The target is a bacteriocin from Clostridium.

Target sequence: MLVKFKNIGHSKKNFEKEIEEINYEKMLSCVTPYCCSSASSICFSFTNKEKTKGNVNANFHTIGYFEIVC

Starting nanobody, numbered sequentially rather than by an antibody scheme: ELQLVESGGGLVQAGGSLTVSCAASGDTISSYLLGWSRQAPGKERELVAEISIDGRIKYADTVKGRFTISRDNAKNTLYLQMNSLKPEDTAMYYCAAQNGRDFSGPPHWGQGTQVTVSG

Predicted structure:
């Protein structure tokens, strides 16, 4: 699966990663290089019914977005 | 659905102490990232303290050494013990919870409890 990350962190980084399975650990490893927050403060949430788009949150605030391309 | 209700706010003198509580219902808090945020008039909401699922705790620099976050999973309740209170601590205090490890919905927020520090 290809995951597109948009506006990640204070630098507003855009990038793509190919990952075999969507899980917390894989998604976390993709975003942590661009985040000032500790890994334990980072969460992900889907924003659509199809579970293909979502937010990247740190400390309960949105710090970027993701989209899953099947 | 997880619901959060804050309580325990009030008026306290500078240098005093206060505990605010966040009672959760509809789900258990043990699988959630938990935290307290505050918003003073005319300011943005800011993180005060958080506790992760594995028990790691983070504090804002402005409250380190004065505030203590804790949770009681048996009572399904999050606490914030506030000591050595300053007028600058005056704000509406909100609890928040997010279970982002299973990609659930957005963070849950309570309605807030007012803390006012005089002096």
């Amino acid at each position: 699966m290809l995951v597109k990350f948009k506006n990640i962190g204070h630098s507003k980084k855009n990038f793509e990663k190919e990952i075999e399975e969507i899980n917390y650990e894989k998604m976390l490893s993709c975003v942590t290089p661009y985040c000032c927050s500790s890994a334990s403060s980072i969460c992900f949430s889907f924003t659509n019914k199809e579970k293909t788009k979502g937010n990247v949150n740190a400390n309960f605030h949105t710090i970027g977005y993701f989209e899953i391309v099947c | 659905e997880l619901q959060l209700v804050e309580s325990g706010g009030g008026l306290v003198q500078a240098g005093g102490s206060l505990t605010v509580s966040c009672a959760a219902s509809g789900d258990t808090i043990s699988s959630y990232l938990l935290g307290w945020s505050r918003q003073a008039p005319g300011k943005e909401r800011e993180l005060v303290a958080e506790i992760s699922i594995d028990g790691r705790i983070k504090y804002a620099d402005t409250v380190k050494g004065r505030f203590t976050i804790s949770r009681d999973n048996a009572k399904n309740t999050l606490y914030l013990q506030m000591n050595s209170l300053k007028p600058e601590d005056t704000a509406m205090y909100y609890c928040a919870a997010q279970n982002g490890r299973d990609f659930s919905g957005p963070p849950h927020w309570g309605q807030g409890t007012q803390v006012t520090v005089s002096g």

All structures and binding outcomes described here were computed, and none was measured.

The first variant combined K58I in CDR2 with G100P in CDR3. Lys58 had grazed the target's Ser41 and Asn59, and Gly100 its Tyr24, Cys43 and Phe44. The pair ranked far better than the start and became the template, the design on which further swaps were made. Ile58 stayed peripheral, but Pro100 packed against target Tyr24 and Cys43, and binder Arg101 gained a salt bridge to target Glu25. Proline may have stiffened the loop while adding nonpolar surface, though neither swap was tested alone.

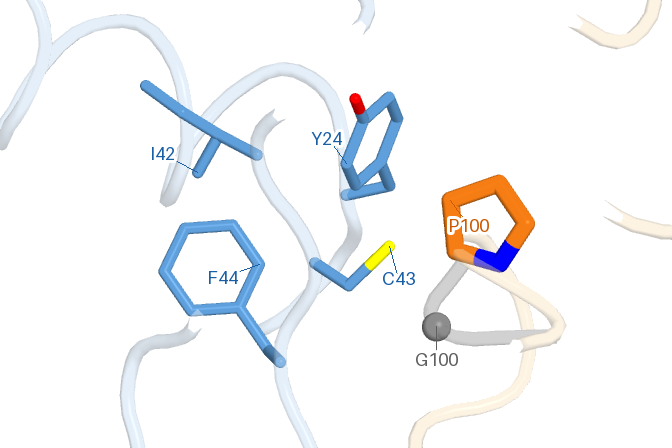
G100P beside target Tyr24, Cys43 and Phe44, with the old residue gray, the new one orange and the target blue. Only one of the repeated predictions is pictured each time, with dashes for its possible hydrogen bonds; the text goes by what most predictions agree on, which may be fewer bonds.

Next came L34H with F103V. Leu34 had only brushed target Phe60, whereas Phe103 lay among the target's Ile22, Asn23, Tyr24, Met27, Phe44, Phe46 and Phe66, with a backbone hydrogen bond to Phe46. The combination was predicted to be strongly deleterious. No reliable pose emerged; valine was probably too short for that hydrophobic patch, although His34 may have contributed.

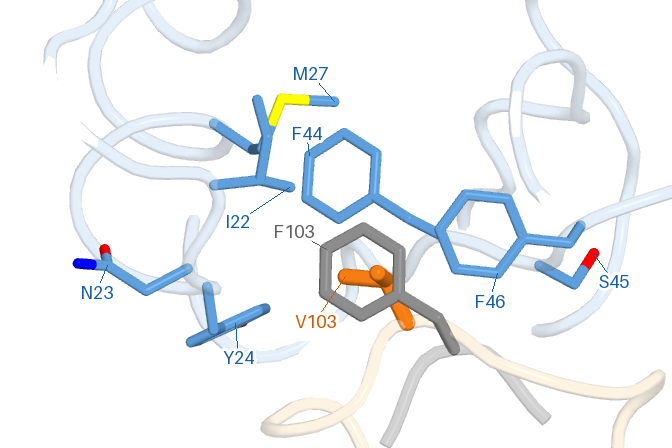
F103V among target Tyr24, Met27, Phe44 and Phe46.

E50Q was paired with N99I. Glu50 had hydrogen-bonded to target Ser41 and Asn59, and Asn99 had skimmed target Phe44. This variant ranked far worse. Gln50 kept the hydrogen bonds and Ile99 grazed target Cys43, but binder Gln98 and Phe103 lost their packing on target Asn57 and Tyr24, respectively. These modest shifts did not fully explain the drop.

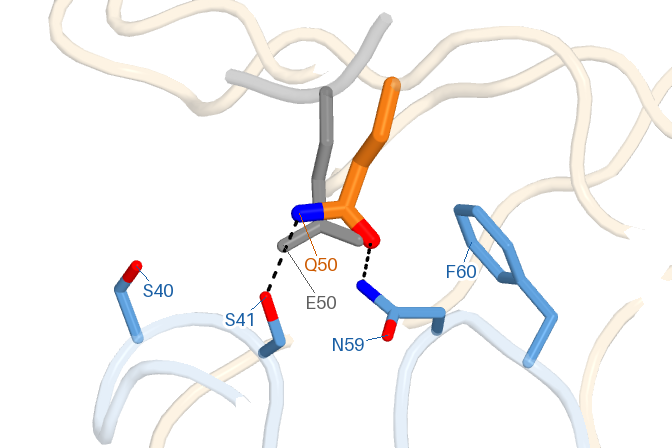
E50Q near target Ser41, Asn59 and Phe60.

L33N and Q98S replaced two residues that rested on target Cys43 and Phe60; Leu33 also met target Ser41, and Gln98 hydrogen-bonded to target Asn57. The result ranked far worse, with no dependable binding mode. Shorter polar side chains presumably left this nonpolar surface poorly covered.

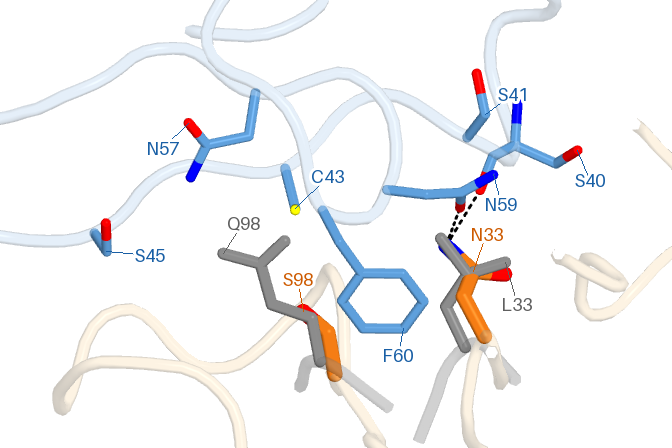
L33N and Q98S facing target Ser41, Cys43, Asn57 and Phe60.

F103L alone changed the ring seated in the hydrophobic patch around target Phe44. It was predicted to be deleterious. Leucine still met the target's Tyr24, Phe44 and Phe46 but lost Ile22, Asn23, Met27, Phe66 and the backbone hydrogen bond, suggesting that the patch needed size and shape as well as hydrophobicity.

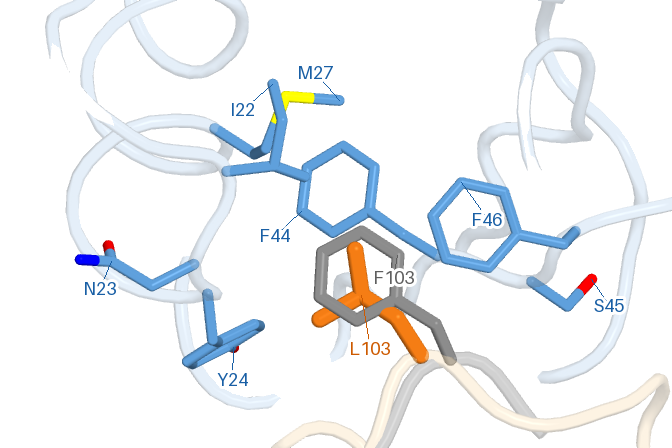
F103L with target Ile22, Tyr24, Met27, Phe44 and Phe46.

F103H changed the same ring, together with P106S at a proline that lightly touched target Ser45. The variant ranked far worse and could not be placed with confidence. Histidine, though aromatic, is smaller and more polar than phenylalanine and likely suited the patch poorly; the serine's share was unresolved.

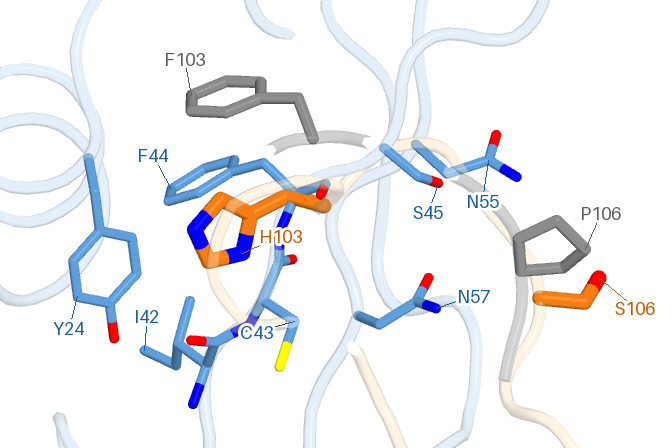
F103H and P106S laid onto the template's pose, near target Tyr24, Phe44 and Ser45.

S52A removed a CDR2 hydroxyl at the edge of target Ser40. The swap was predicted to be neutral and was not kept. Alanine made the same glancing contact, and binder Glu50 gained packing on target Asn59. The hydroxyl seemed dispensable in this template.

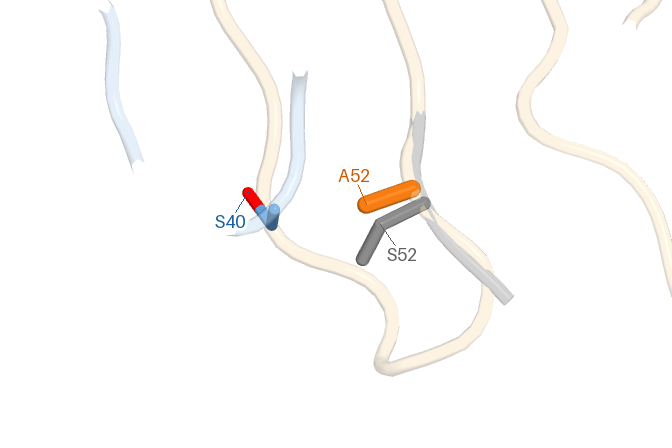
S52A next to target Ser40.

L34A and P106L altered residues in marginal contact with target Phe60 and Ser45, respectively. Together they ranked worse. Both light contacts persisted and Leu106 also brushed target Asn55, but binder Pro100 no longer packed against target Cys43, perhaps because CDR3 had shifted.

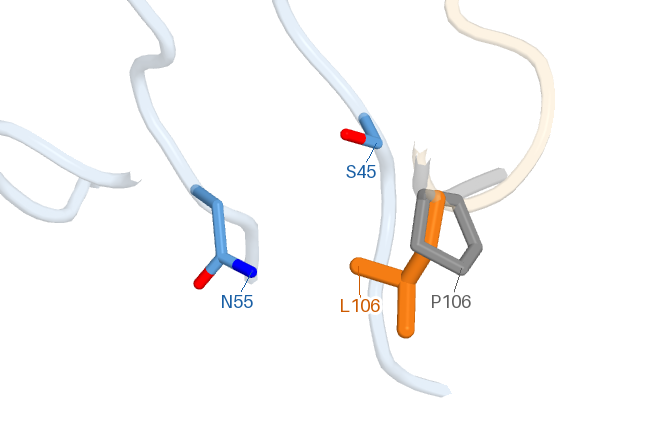
P106L beside target Ser45 and Asn55.

L33N and F103L were then combined, changing the leucine on target Ser41, Cys43 and Phe60 and the ring in the hydrophobic patch. The prediction was strongly deleterious, and no trustworthy pose remained. Since F103L alone had cost less, Asn33 probably added damage of its own.

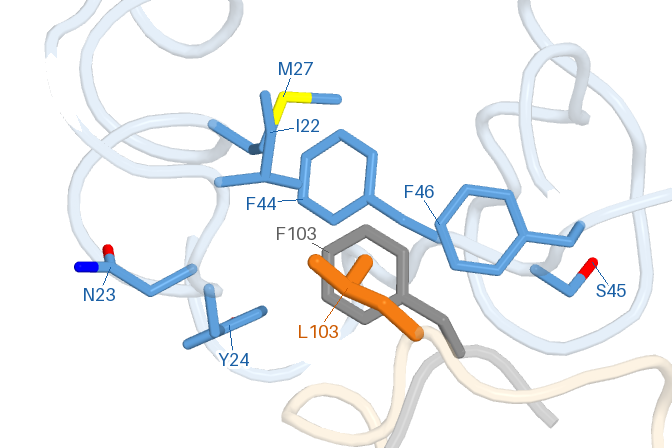
F103L surrounded by target Tyr24, Met27, Phe44 and Phe46.

S31I changed a CDR1 serine with no consistent target contact. It ranked about level with the template, which was retained. Isoleucine found no stable partner either, presumably lying too far from the target.

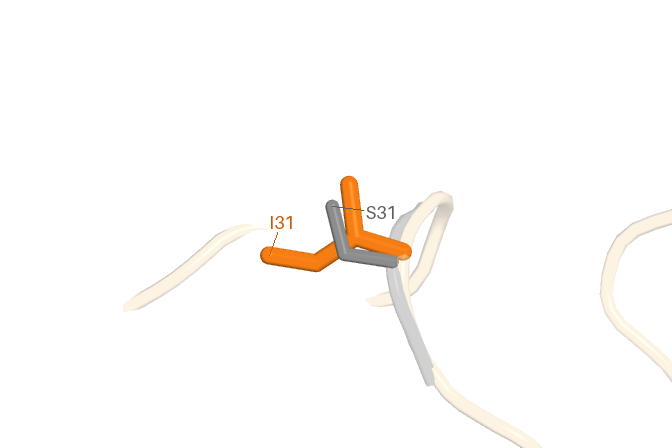
S31I, with no target residue close enough to be drawn.

P106G replaced the proline at the margin of target Ser45. It was predicted to be beneficial and was carried forward. Gly106 still only grazed that serine, but binder Ser104 gained a hydrogen bond to target Lys51, and binder Glu50 packed on target Asn59. Meanwhile, the binder's Gln98, Phe103 and Pro107 gave up packing on target Asn57, Phe66 and Phe60, respectively. Glycine's backbone freedom may have let the loop settle more favorably.

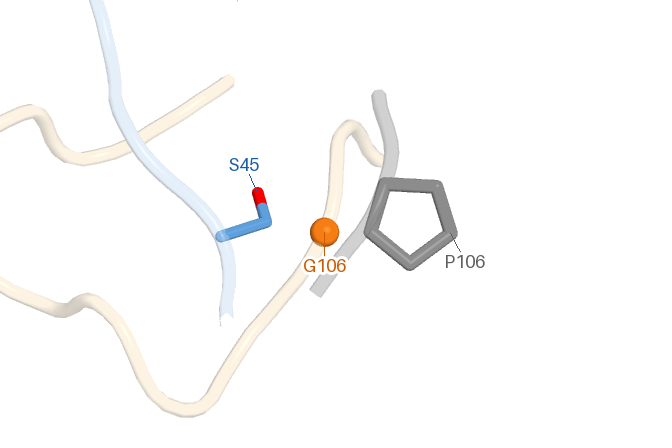
P106G alongside target Ser45.

I53V came with P107Q. Ile53 had no lasting target contact, and Pro107 now only skirted the target's Ser45, Asn57 and Phe60. This variant ranked better and became the template. Val53 stayed off the interface, while Gln107 packed on target Phe60 and hydrogen-bonded to its backbone; binder Leu33 and Ser52 also gained packing on target Cys43 and Ser40, respectively. Glutamine's reach and amide offered a plausible explanation, but its effect was not isolated.

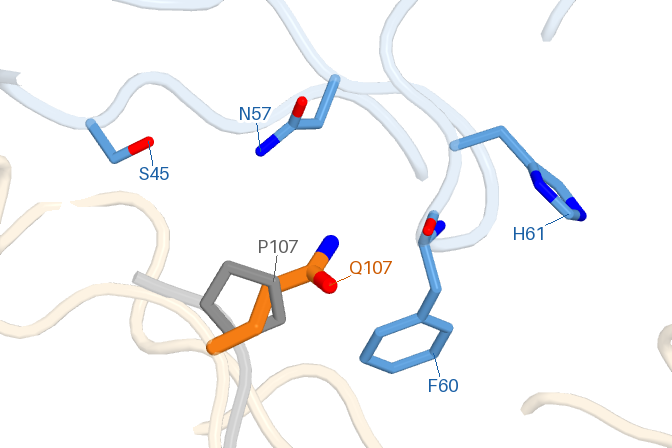
P107Q near target Asn57, Phe60 and His61.

A96L and R101K changed an alanine set against target Phe60 and an arginine that lay on target Tyr24 while pairing with Glu25. They ranked far worse. Lys101 kept the tyrosine contact but lost the salt bridge. Leu96 still met target Phe60, but binder Leu33 moved from target Ser41 and Cys43 to Asn59, and binder Glu50 traded its hydrogen bond with target Ser41 for one with His61. Crowding, the lost ion pair or both could have been responsible.

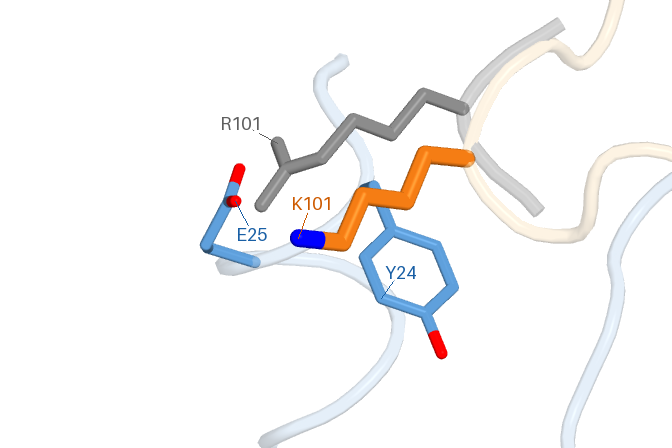
R101K facing target Tyr24 and Glu25.

P100M exchanged the proline resting on target Tyr24 and Cys43. This single swap was predicted to be strongly deleterious, leaving no well-defined complex. Methionine is also nonpolar, so proline's compact shape or backbone restraint was probably what mattered.

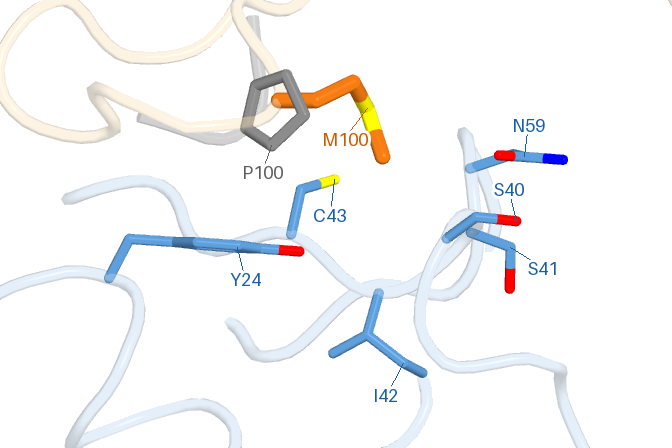
P100M among target Tyr24, Ile42 and Cys43.

L33D and G35T both lay in CDR1, where Leu33 covered target Ser41, Cys43 and Phe60, and Gly35 just reached that ring. The variant ranked far worse and lacked a convincing pose. Burying a carboxylate there would likely be costly, and threonine may have added crowding.

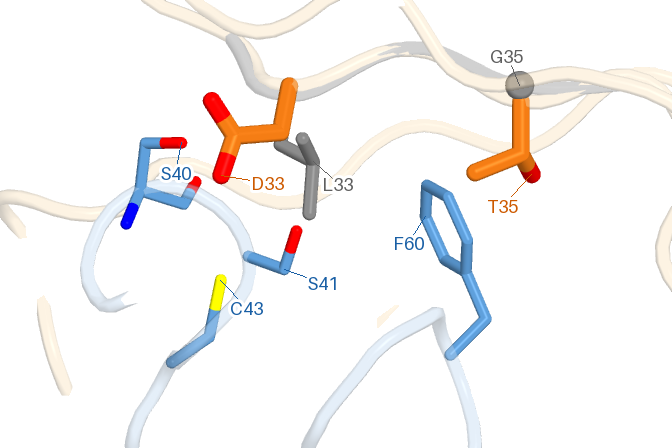
L33D and G35T laid onto the template's pose, beside target Ser41, Cys43 and Phe60.

A96W was made alone, at the alanine whose methyl met target Phe60. It ranked far worse, and no pose could be assigned reliably. There was probably no room for an indole, consistent with the variant carrying Leu96.

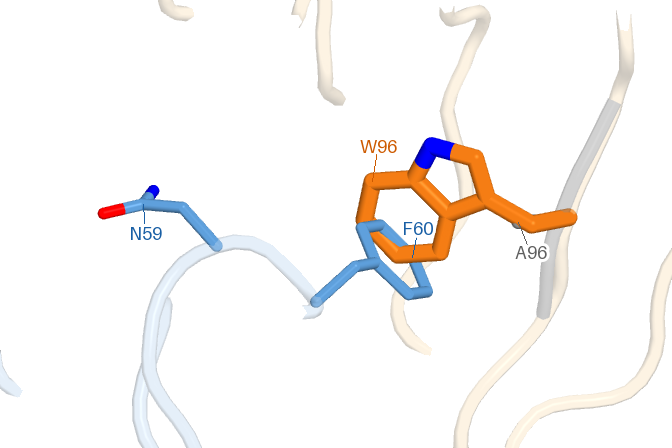
A96W laid onto the template's pose, near target Asn59 and Phe60.

A97I and G106T replaced small residues in faint contact with target Phe60 and Ser45, respectively. The pair was predicted to be strongly deleterious. Without a credible complex the cause was uncertain, but either β-branched side chain could have distorted CDR3.

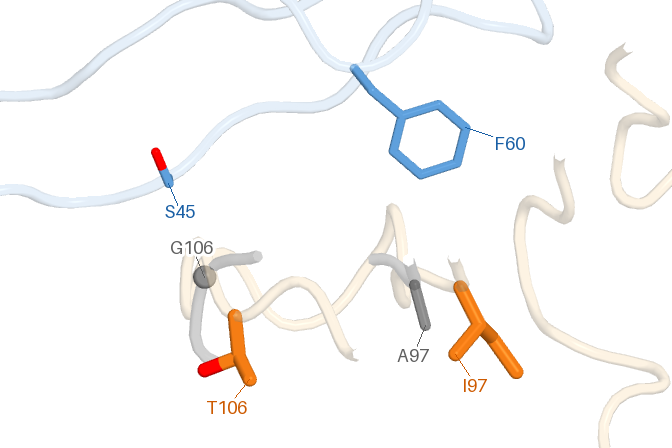
A97I and G106T with target Ser45 and Phe60.

The best design overall carried I53V, K58I, G100P, P106G and P107Q. It ranked far better than the start, and its interface was predicted with confidence.

Final sequence: ELQLVESGGGLVQAGGSLTVSCAASGDTISSYLLGWSRQAPGKERELVAEISVDGRIIYADTVKGRFTISRDNAKNTLYLQMNSLKPEDTAMYYCAAQNPRDFSGGQHWGQGTQVTVSG

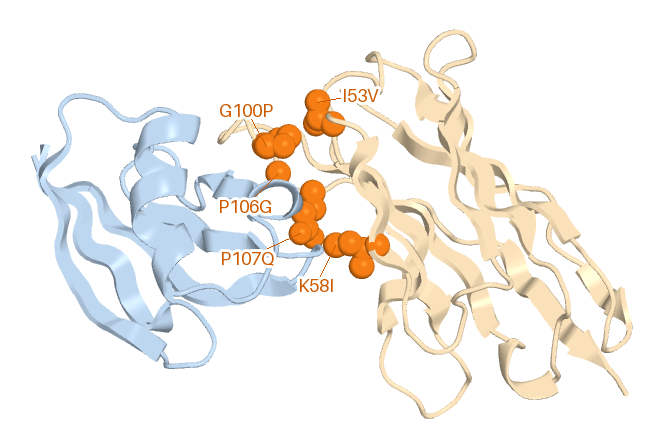
The final complex, with the target pale blue, the binder pale orange and side chains that differ from the start as orange spheres.

Taken together, the predictions favored a binder that covered two nonpolar areas of the target. At the patch formed by target Ile22, Tyr24, Met27, Phe44 and Phe46, they preferred phenylalanine at binder position 103. Beside it, they favored a compact Pro100 against target Tyr24 and Cys43, with Arg101 reaching target Glu25. Around target Phe60, the favored binder offered a hydrophobic Leu33, a small Ala96, the amide of Gln107 and the framework's Trp109, which was never varied. Polar contacts bordered these areas: binder Glu50 to target Ser41 and Asn59, binder Gln98 to target Asn57, and binder Ser104 to target Lys51. Glycine was preferred at binder position 106, probably for loop geometry, while the swaps at 31 and 52 mattered little. The predictions argued against shrinking Phe103, lengthening the side chain at 100 or putting bulk at 96 and, on evidence from paired swaps only, against polar or charged residues at 33.